Biochemist: How does a nanobody grip a surface made mostly of loops, where greasy side chains mingle with charges and exposed backbone? The target is a Burkholderiales UDP-4-amino-4,6-dideoxy-N-acetyl-alpha-D-glucosamine N-acetyltransferase.

Target sequence: MNSRLYILGTGGYAKEVAQLAHAVMQATGPWKEIAFLGEGEADARTAMPFGQVVGTDELLLDARHDLDVVIGIGSPRIRQALATRLSSLTHLRFPNLFHPRMTVSPEYLKCGVGNLFHAGSAVECDVVLGDFNVFNLNTTIGHDSVIGSCNVFNPGCNVSGNVRVGDGCLAGTGCQVLEKLSVASRTTLGAGSVLVRSVDAEDGVYVGVPARRRR

Starting nanobody: QVQLVESGGGLVQAGGSLKVSCAASGRAFGYYDLAWFRQAPGKEREFVSGINFGRSTEYADSVKGRFTISRDNTKNTVSLQMDSLKPEDTAVYYCAAAFNSGYAYIRESWVDYWGQGTQVTVSS

Folding the sequences together gives this model.
């Protein structure tokens, strides 16, 4: 039984992940402490909420012990790179963290590993998720939606039913995705935008109401 | 905390069927991946079957096609229906819970909570 949960990262989002992890530990366990992994000398001087910095990501390479780790970095691109590098390490476990105040019916959710569901988020029935997604505060995912991996949904995003989202997307605070739409991988949806048409091309940035590709 | 209590073990003739069940206490049950392990006398404990948070299942090769795992999050139970039982299935069967990470196969080192075990004996 692992007594420690590792958070990879020491920035602002890592603090939010620590708050999520603390709430999970209080409600369900199993961990007794939170430990942060930083990027060297600057991180060694930083106090962290709910835990402390104990080293760098090099600690994750030690295969002598199974380790529980979550990604505390909010950039989809960086999450994708980390997921790729870490997933080959068979001694790592990537727990899914469900805040006690989020809404889900577990029997009607299929998901991979390392997903983070912050307070007030809600996932409706028959949703399928990949790995390492972030569903930040008050995000909703409608029924039958299929979401890939390493996507970051910022606070207050609403994704309707039967939506398909690729990998590595960033949904800005308060954005809306209407039903039956597809969103290609590595798409950025601007804060407050309303997507009313599918995004077929990868790597685009869409803003406004209705959302349009930014030039 | 999660507490796990097995039931339904007993003596059965080869070729017969038996269902073991595991009741869990605590609100956290739906957030754990669940498994059955077994330990025969003089042998190491081995994985039998698992069912994750999203109801994906995994079975040890020795039990595929004969055993069926299921979970009921409303009743906080996980069950193992064992059909076509053989004498080599004789073991103490342990319910196990690991904090969910999406895997249906659960390594023994990932198990956070164990039940006390229930004996299954298959006579020839």
């Amino acid at each position: 039984m692992n007594s420690r949960l590792y958070i990879l990262g020491t920035g602002g989002y890592a603090k939010e992940v620590a708050q999520l992890a603390h709430a999970v530990m209080q409600a369900t366990g199993p961990w007794k402490e939170i430990a942060f992994l930083g990027e060297g000398e600057a991180d060694a001087r930083t106090a962290m909420p709910f835990g402390q910095v104990v080293g760098t990501d090099e600690l994750l390479l030690d295969a002598r012990h199974d380790l529980d780790v979550v990604i505390g970095i909010g950039s989809p691109r960086i999450r994708q790179a980390l997921a790729t590098r870490l997933s080959s390490l068979t001694h790592l476990r990537f727990p899914n963290l469900f805040h006690p105040r989020m809404t889900v019916s577990p029997e009607y959710l299929k998901c991979g590993v390392g997903n983070l569901f912050h307070a007030g988020s809600a996932v409706e029935c028959d949703v399928v998720l990949g790995d390492f997604n972030v569903f930040n505060l008050n995000t909703t995912i409608g029924h039958d939606s299929v979401i890939g991996s390493c996507n970051v949904f910022n606070p207050g995003c609403n994704v309707s039913g039967n939506v398909r989202v690729g990998d590595g997307c960033l949904a800005g605070t308060g954005c809306q995705v209407l039903e039956k739409l597809s969103v290609a991988s590595r798409t950025t949806l601007g804060a407050g935008s309303v997507l009313v048409r599918s995004v077929d091309a990868e790597d685009g940035v869409y803003v406004g109401v209705p959302a349009r590709r930014r030039r | 905390q999660v507490q796990l209590v097995e039931s339904g073990g007993g003596l059965v003739q080869a070729g017969g069927s038996l269902k073991v069940s595991c009741a869990a206490s605590g609100r956290a049950f739906g957030y754990y991946d669940l498994a059955w392990f077994r330990q025969a006398p003089g042998k190491e404990r081995e994985f039998v079957s698992g069912i994750n948070f999203g109801r994906s299942t995994e079975y040890a090769d020795s039990v595929k096609g004969r055993f069926t795992i299921s979970r009921d999050n409303t009743k906080n139970t996980v069950s193992l229906q064992m059909d076509s039982l053989k004498p080599e299935d004789t073991a103490v069967y342990y319910c196990a819970a690991a904090f969910n990470s999406g895997y249906a196969y659960i390594r023994e080192s990932w198990v956070d909570y164990w039940g006390q075990g229930t004996q299954v004996t298959v006579s020839s």

Structural biologist: The structures, and every verdict on binding, are computed rather than measured. Numbering runs sequentially along each chain, without an antibody scheme. Each step edits the running best nanobody.

Biochemist: Is the p.Phe53Val, p.Ala98Lys variant a stronger binder than the start?

Structural biologist: No, predicted far weaker. Binder Phe53 rests against target Phe98, Pro106 and Cys111. Valine may leave that patch uncovered, or lysine may repel nearby target Arg93, but the variant cannot be placed reliably.

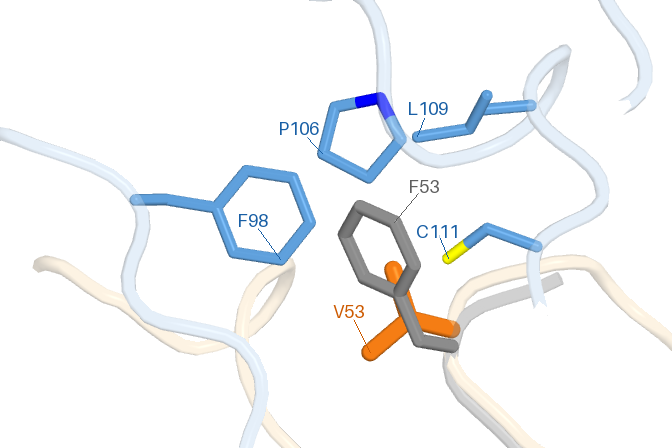
Edit p.Phe53Val near target Phe98, Pro106 and Cys111, with the old side chain gray, the new orange and target residues blue. These views use one predicted model apiece and draw its polar contacts as dashes; the text follows the consensus of the predictions, so the two can differ.

Biochemist: With p.Gly54Arg and p.Gly102Ala, is binding tightened or loosened?

Structural biologist: Greatly loosened, in the prediction. Arginine reaches target Leu109, Lys110 and the Cys111 backbone, and alanine meets target Gly112. However, binder Phe53 loses target Phe98, which may outweigh those gains.

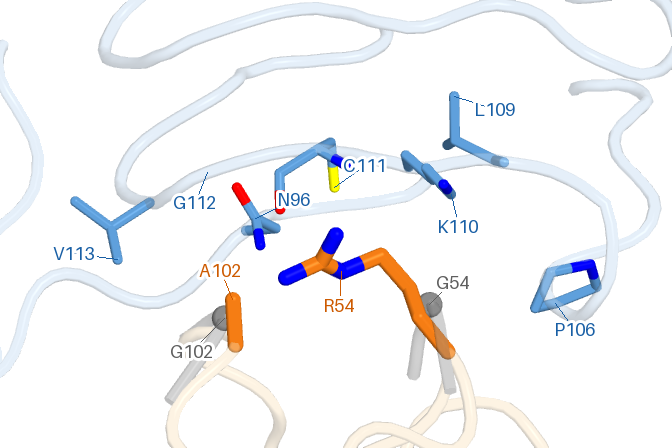
Edits p.Gly54Arg and p.Gly102Ala near target Leu109 through Gly112.

Biochemist: Can you tell me whether p.Phe99Tyr with p.Asn100Thr improves or worsens binding?

Structural biologist: Improves it, computationally, so both carry forward. In CDR3, tyrosine stays against target Val24, Pro30 and Trp31 and adds hydrogen bonds to the backbone of Asn96 and Phe98. Threonine keeps the backbone pairing with target Asn96, trading asparagine's other hydrogen bonds for contact with Phe98. Either could help.

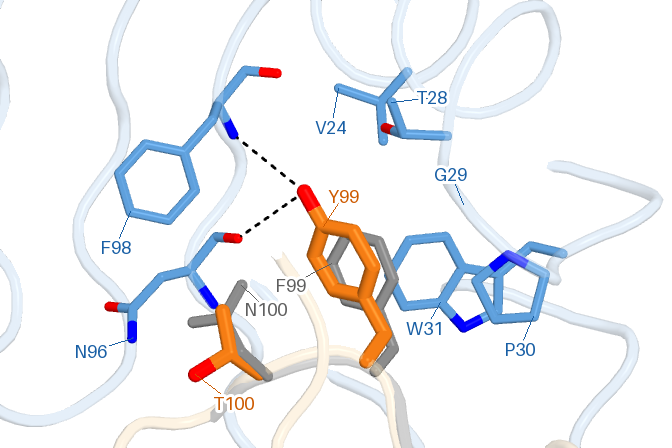
Edits p.Phe99Tyr and p.Asn100Thr near target Trp31, Asn96 and Phe98.

Biochemist: Do p.Tyr103Arg and p.Asp112Ser make a stronger binder than the running best?

Structural biologist: Yes, predicted stronger, and both stay. Arginine only grazes target Val113, where tyrosine packed. Serine keeps target Pro30 but forfeits the salt bridge to Arg93, which now hydrogen-bonds to binder Tyr99's backbone. These contacts don't clearly explain the gain.

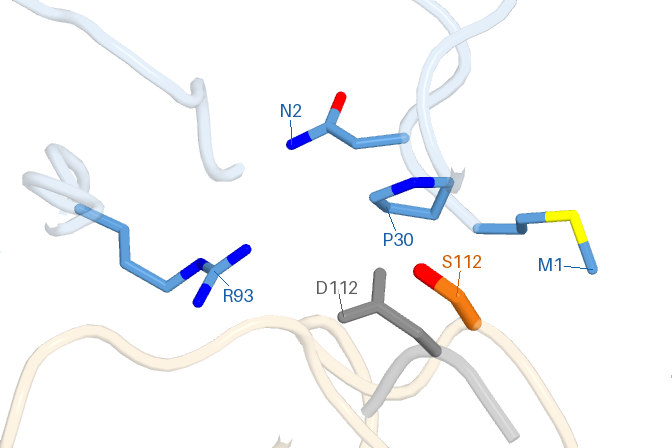
Edit p.Asp112Ser near target Pro30 and Arg93.

Biochemist: With p.Tyr31Trp and p.Ser109Asp, is binding tightened or loosened?

Structural biologist: Sharply loosened, by the model's account, with no trustworthy complex. Tryptophan may not fit where tyrosine meets target Phe98 and Val104. Serine hydrogen-bonds to target Asp66, which another aspartate could repel.

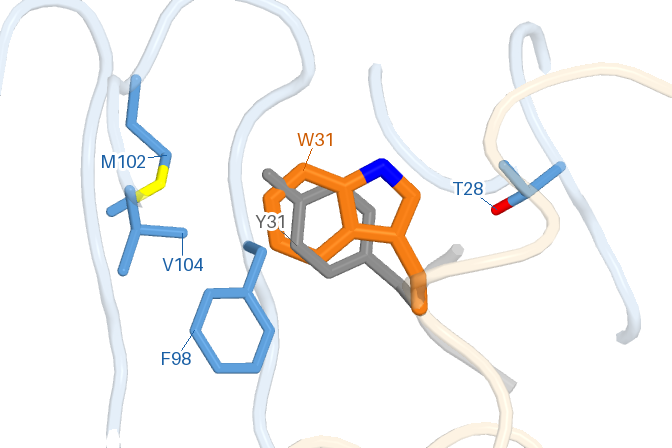
Edit p.Tyr31Trp near target Phe98 and Val104.

Biochemist: Do p.Tyr31His, p.Arg55Gln, p.Ser101Val and p.Ser109Gly improve or worsen binding?

Structural biologist: Worsen it, as modelled. Histidine loses target Val104, glutamine the salt bridge to target Glu107, and glycine the hydrogen bond to target Asp66. Valine adds target Phe94, apparently without compensating.

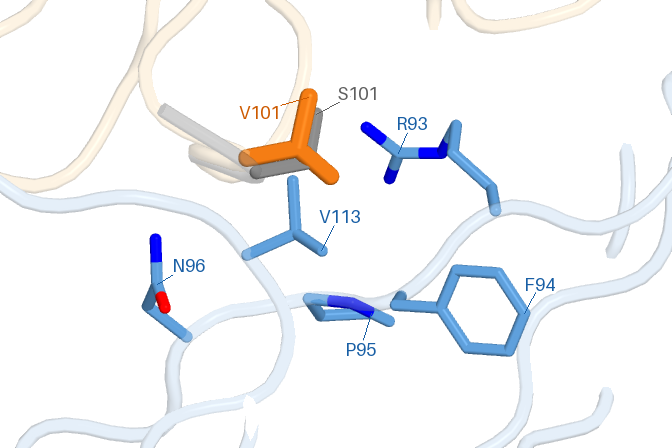
Edit p.Ser101Val near target Arg93 and Phe94.

Biochemist: Is the p.Arg27Ser, p.Tyr32Asn, p.Arg107Thr, p.Ser112Leu variant stronger?

Structural biologist: No, predicted much weaker, and its placement is uncertain. Binder Arg27, Tyr32 and Ser112 line the target's Thr28 to Pro30 loop. Binder Arg107 pairs with target Asp66 and hydrogen-bonds to Thr90's backbone, a job for which threonine probably lacks the charge and reach.

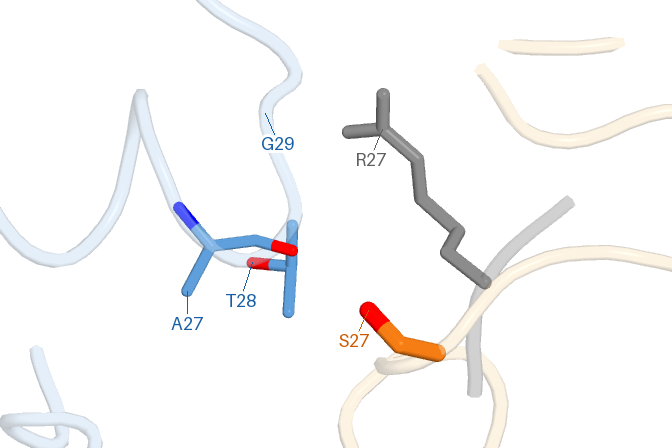
Edit p.Arg27Ser near target Thr28, with the variant laid onto the earlier design's pose.

Biochemist: With p.Phe53Tyr and p.Tyr113Asp, is binding tightened or loosened?

Structural biologist: Loosened, by the look of the prediction. The new tyrosine keeps phenylalanine's partners, but aspartate lets go of target Pro30, and CDR1 loses some packing against target Thr28 and Val104. Removing a ring from the proline is one plausible cost.

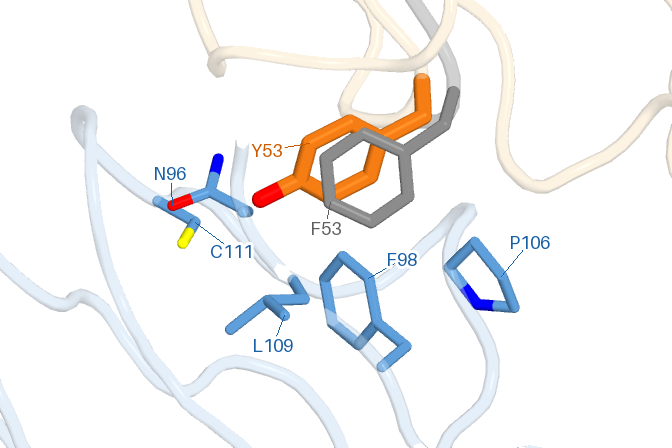
Edit p.Phe53Tyr near target Phe98, Pro106, Leu109 and Cys111.

Biochemist: Can you tell me whether p.Arg27Tyr, p.Tyr32Arg, p.Ser112Asn and p.Tyr113His improve or worsen binding?

Structural biologist: They worsen predicted binding greatly, leaving no dependable structure. All four original residues touch the target's Thr28 to Pro30 loop, with binder Tyr32 hydrogen-bonding to its backbone. Replacing them together may undo that fit.

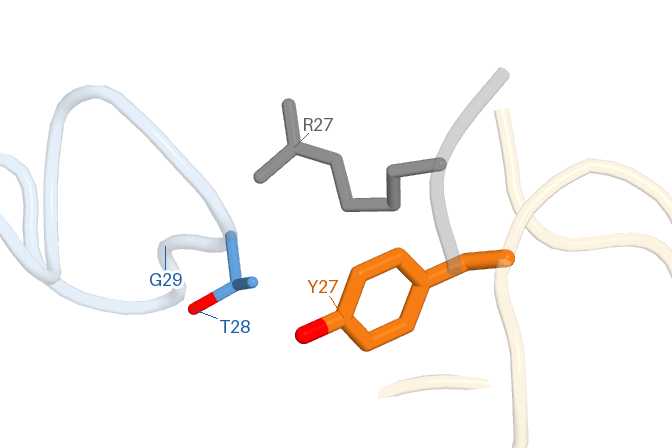
Edit p.Arg27Tyr near target Thr28 and Gly29.

Biochemist: Is the p.Ala28Asn, p.Thr100Ile variant stronger than the running best?

Structural biologist: No, computed to be far weaker. Isoleucine keeps threonine's contacts with target Asn96 and Phe98, while asparagine loses only a glancing touch on target Thr28. Binder Tyr32 and Tyr113 also lose packing, but the size of the drop is hard to explain.

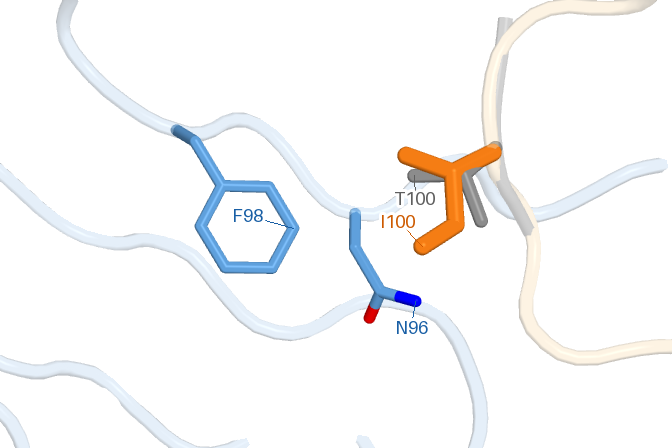
Edit p.Thr100Ile near target Asn96 and Phe98.

Biochemist: With p.Ser101Thr and p.Trp110Phe, is binding tightened or loosened?

Structural biologist: Loosened, in the model, although both touch more target residues: threonine adds Phe94 and Asn96, and phenylalanine Asn2, Leu67 and Asp68. Phenylalanine lacks tryptophan's ring NH, and the lost hydrogen bond to target Asp66 may matter more.

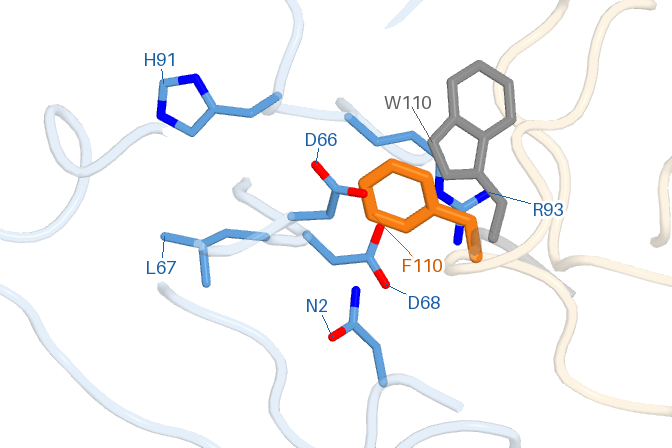
Edit p.Trp110Phe near target Asp66 and Arg93.

Biochemist: Do p.Arg107Ser and p.Ser112Gly improve or worsen binding?

Structural biologist: Worsen it severely, the prediction says, and no credible complex emerges. Serine cannot reproduce arginine's salt bridge to target Asp66, and glycine has no side chain to offer target Pro30. I suspect the charge, though this step doesn't isolate it.

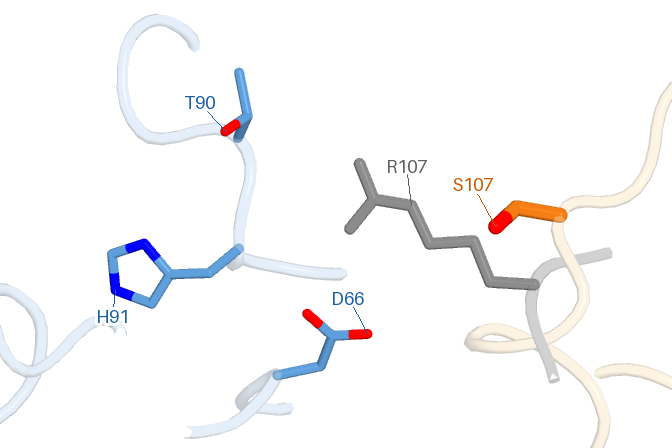
Edit p.Arg107Ser near target Asp66 and Thr90.

Biochemist: Is the p.Tyr31Ala, p.Tyr99Ser variant a stronger binder?

Structural biologist: No, expected to be far weaker, with no settled placement. Binder Tyr31 covers target Phe98 and Val104, while binder Tyr99 nestles among target Val24, Pro30, Trp31 and Leu97. Small replacements would presumably leave both hydrophobic patches bare.

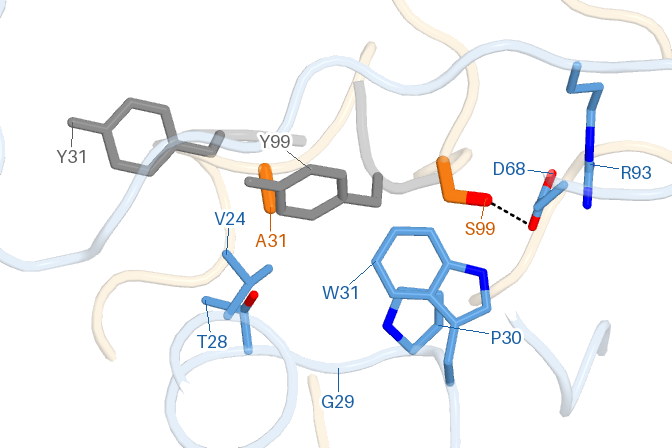
Edits p.Tyr99Ser and p.Tyr31Ala, with target Val24, Pro30 and Trp31.

Biochemist: With p.Tyr31Phe, p.Phe53Ser, p.Ser56Asp and p.Gly102Trp, is binding tightened or loosened?

Structural biologist: Tightened, as predicted here, and all four carry forward. Tryptophan covers target Phe98, Pro106, Leu109 and Cys111, exactly the patch binder Phe53 held, so the small serine may make room for a ring arriving from another loop. Binder Phe31 keeps tyrosine's partners and adds target Pro106; aspartate makes no lasting contact. No edit can be credited alone.

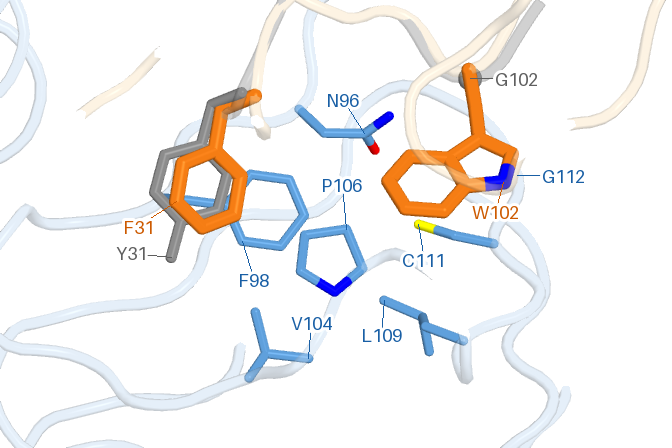
Edits p.Gly102Trp and p.Tyr31Phe near target Phe98, Val104, Pro106 and Leu109.

Biochemist: Do p.Gly30Arg, p.Tyr32Arg, p.Ser53Leu and p.Arg107Phe improve or worsen binding?

Structural biologist: They greatly worsen modelled binding, and the new contacts are uncertain. Binder Tyr32's hydrogen bonds to target Thr28 are at risk, and phenylalanine cannot form a salt bridge with target Asp66. Binder Gly30 and Ser53 only brush target Pro106, but larger residues might crowd that area.

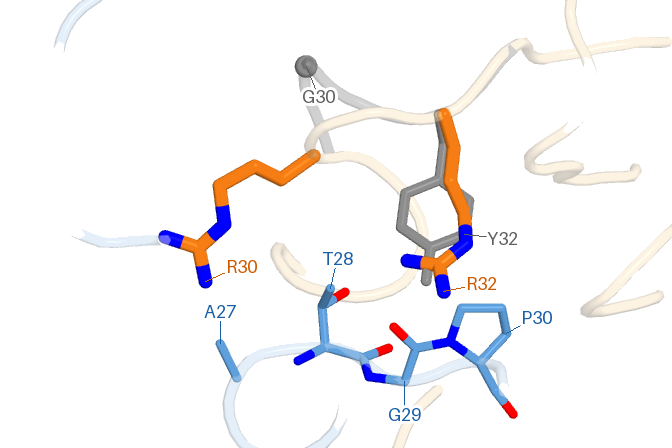
Edits p.Tyr32Arg and p.Gly30Arg with target Thr28 through Pro30, the variant laid onto the earlier design's pose.

Biochemist: Which design is best overall?

Structural biologist: The one carrying p.Tyr31Phe, p.Phe53Ser, p.Ser56Asp, p.Phe99Tyr, p.Asn100Thr, p.Gly102Trp, p.Tyr103Arg and p.Asp112Ser. It is predicted to bind far better than the start, with a confidently modelled interface.

Its sequence: QVQLVESGGGLVQAGGSLKVSCAASGRAFGFYDLAWFRQAPGKEREFVSGINSGRDTEYADSVKGRFTISRDNTKNTVSLQMDSLKPEDTAVYYCAAAYTSWRAYIRESWVSYWGQGTQVTVSS

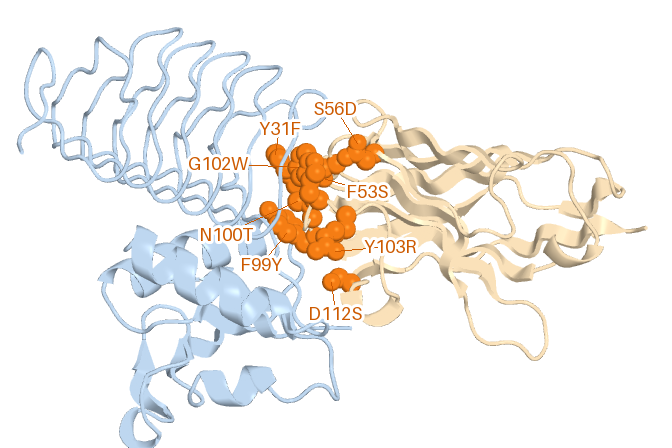
The whole final complex, target pale blue and binder pale orange, with side chains that differ from the start as orange spheres.

Biochemist: So what does this target want from a binder?

Structural biologist: The edits came in groups, so individual roles are inferred. The predictions favor aromatic cover around target Phe98 and Pro106, from binder Phe31 and from Trp102 paired with a small residue at 53. They favor binder Tyr99 and Thr100, which combine packing with hydrogen bonds to the target's backbone, and binder Tyr32 and Tyr113 along the target's Thr28 to Pro30 loop. Target Asp66 appears to want a positive charge and hydrogen-bond donors, supplied by binder Arg107, Ser109 and Trp110.

They disfavor replacing binder Arg107, putting an acid beside target Asp66, and stripping rings from the main hydrophobic patches with nothing to take their place. Extra contacts alone do not ensure better predicted binding.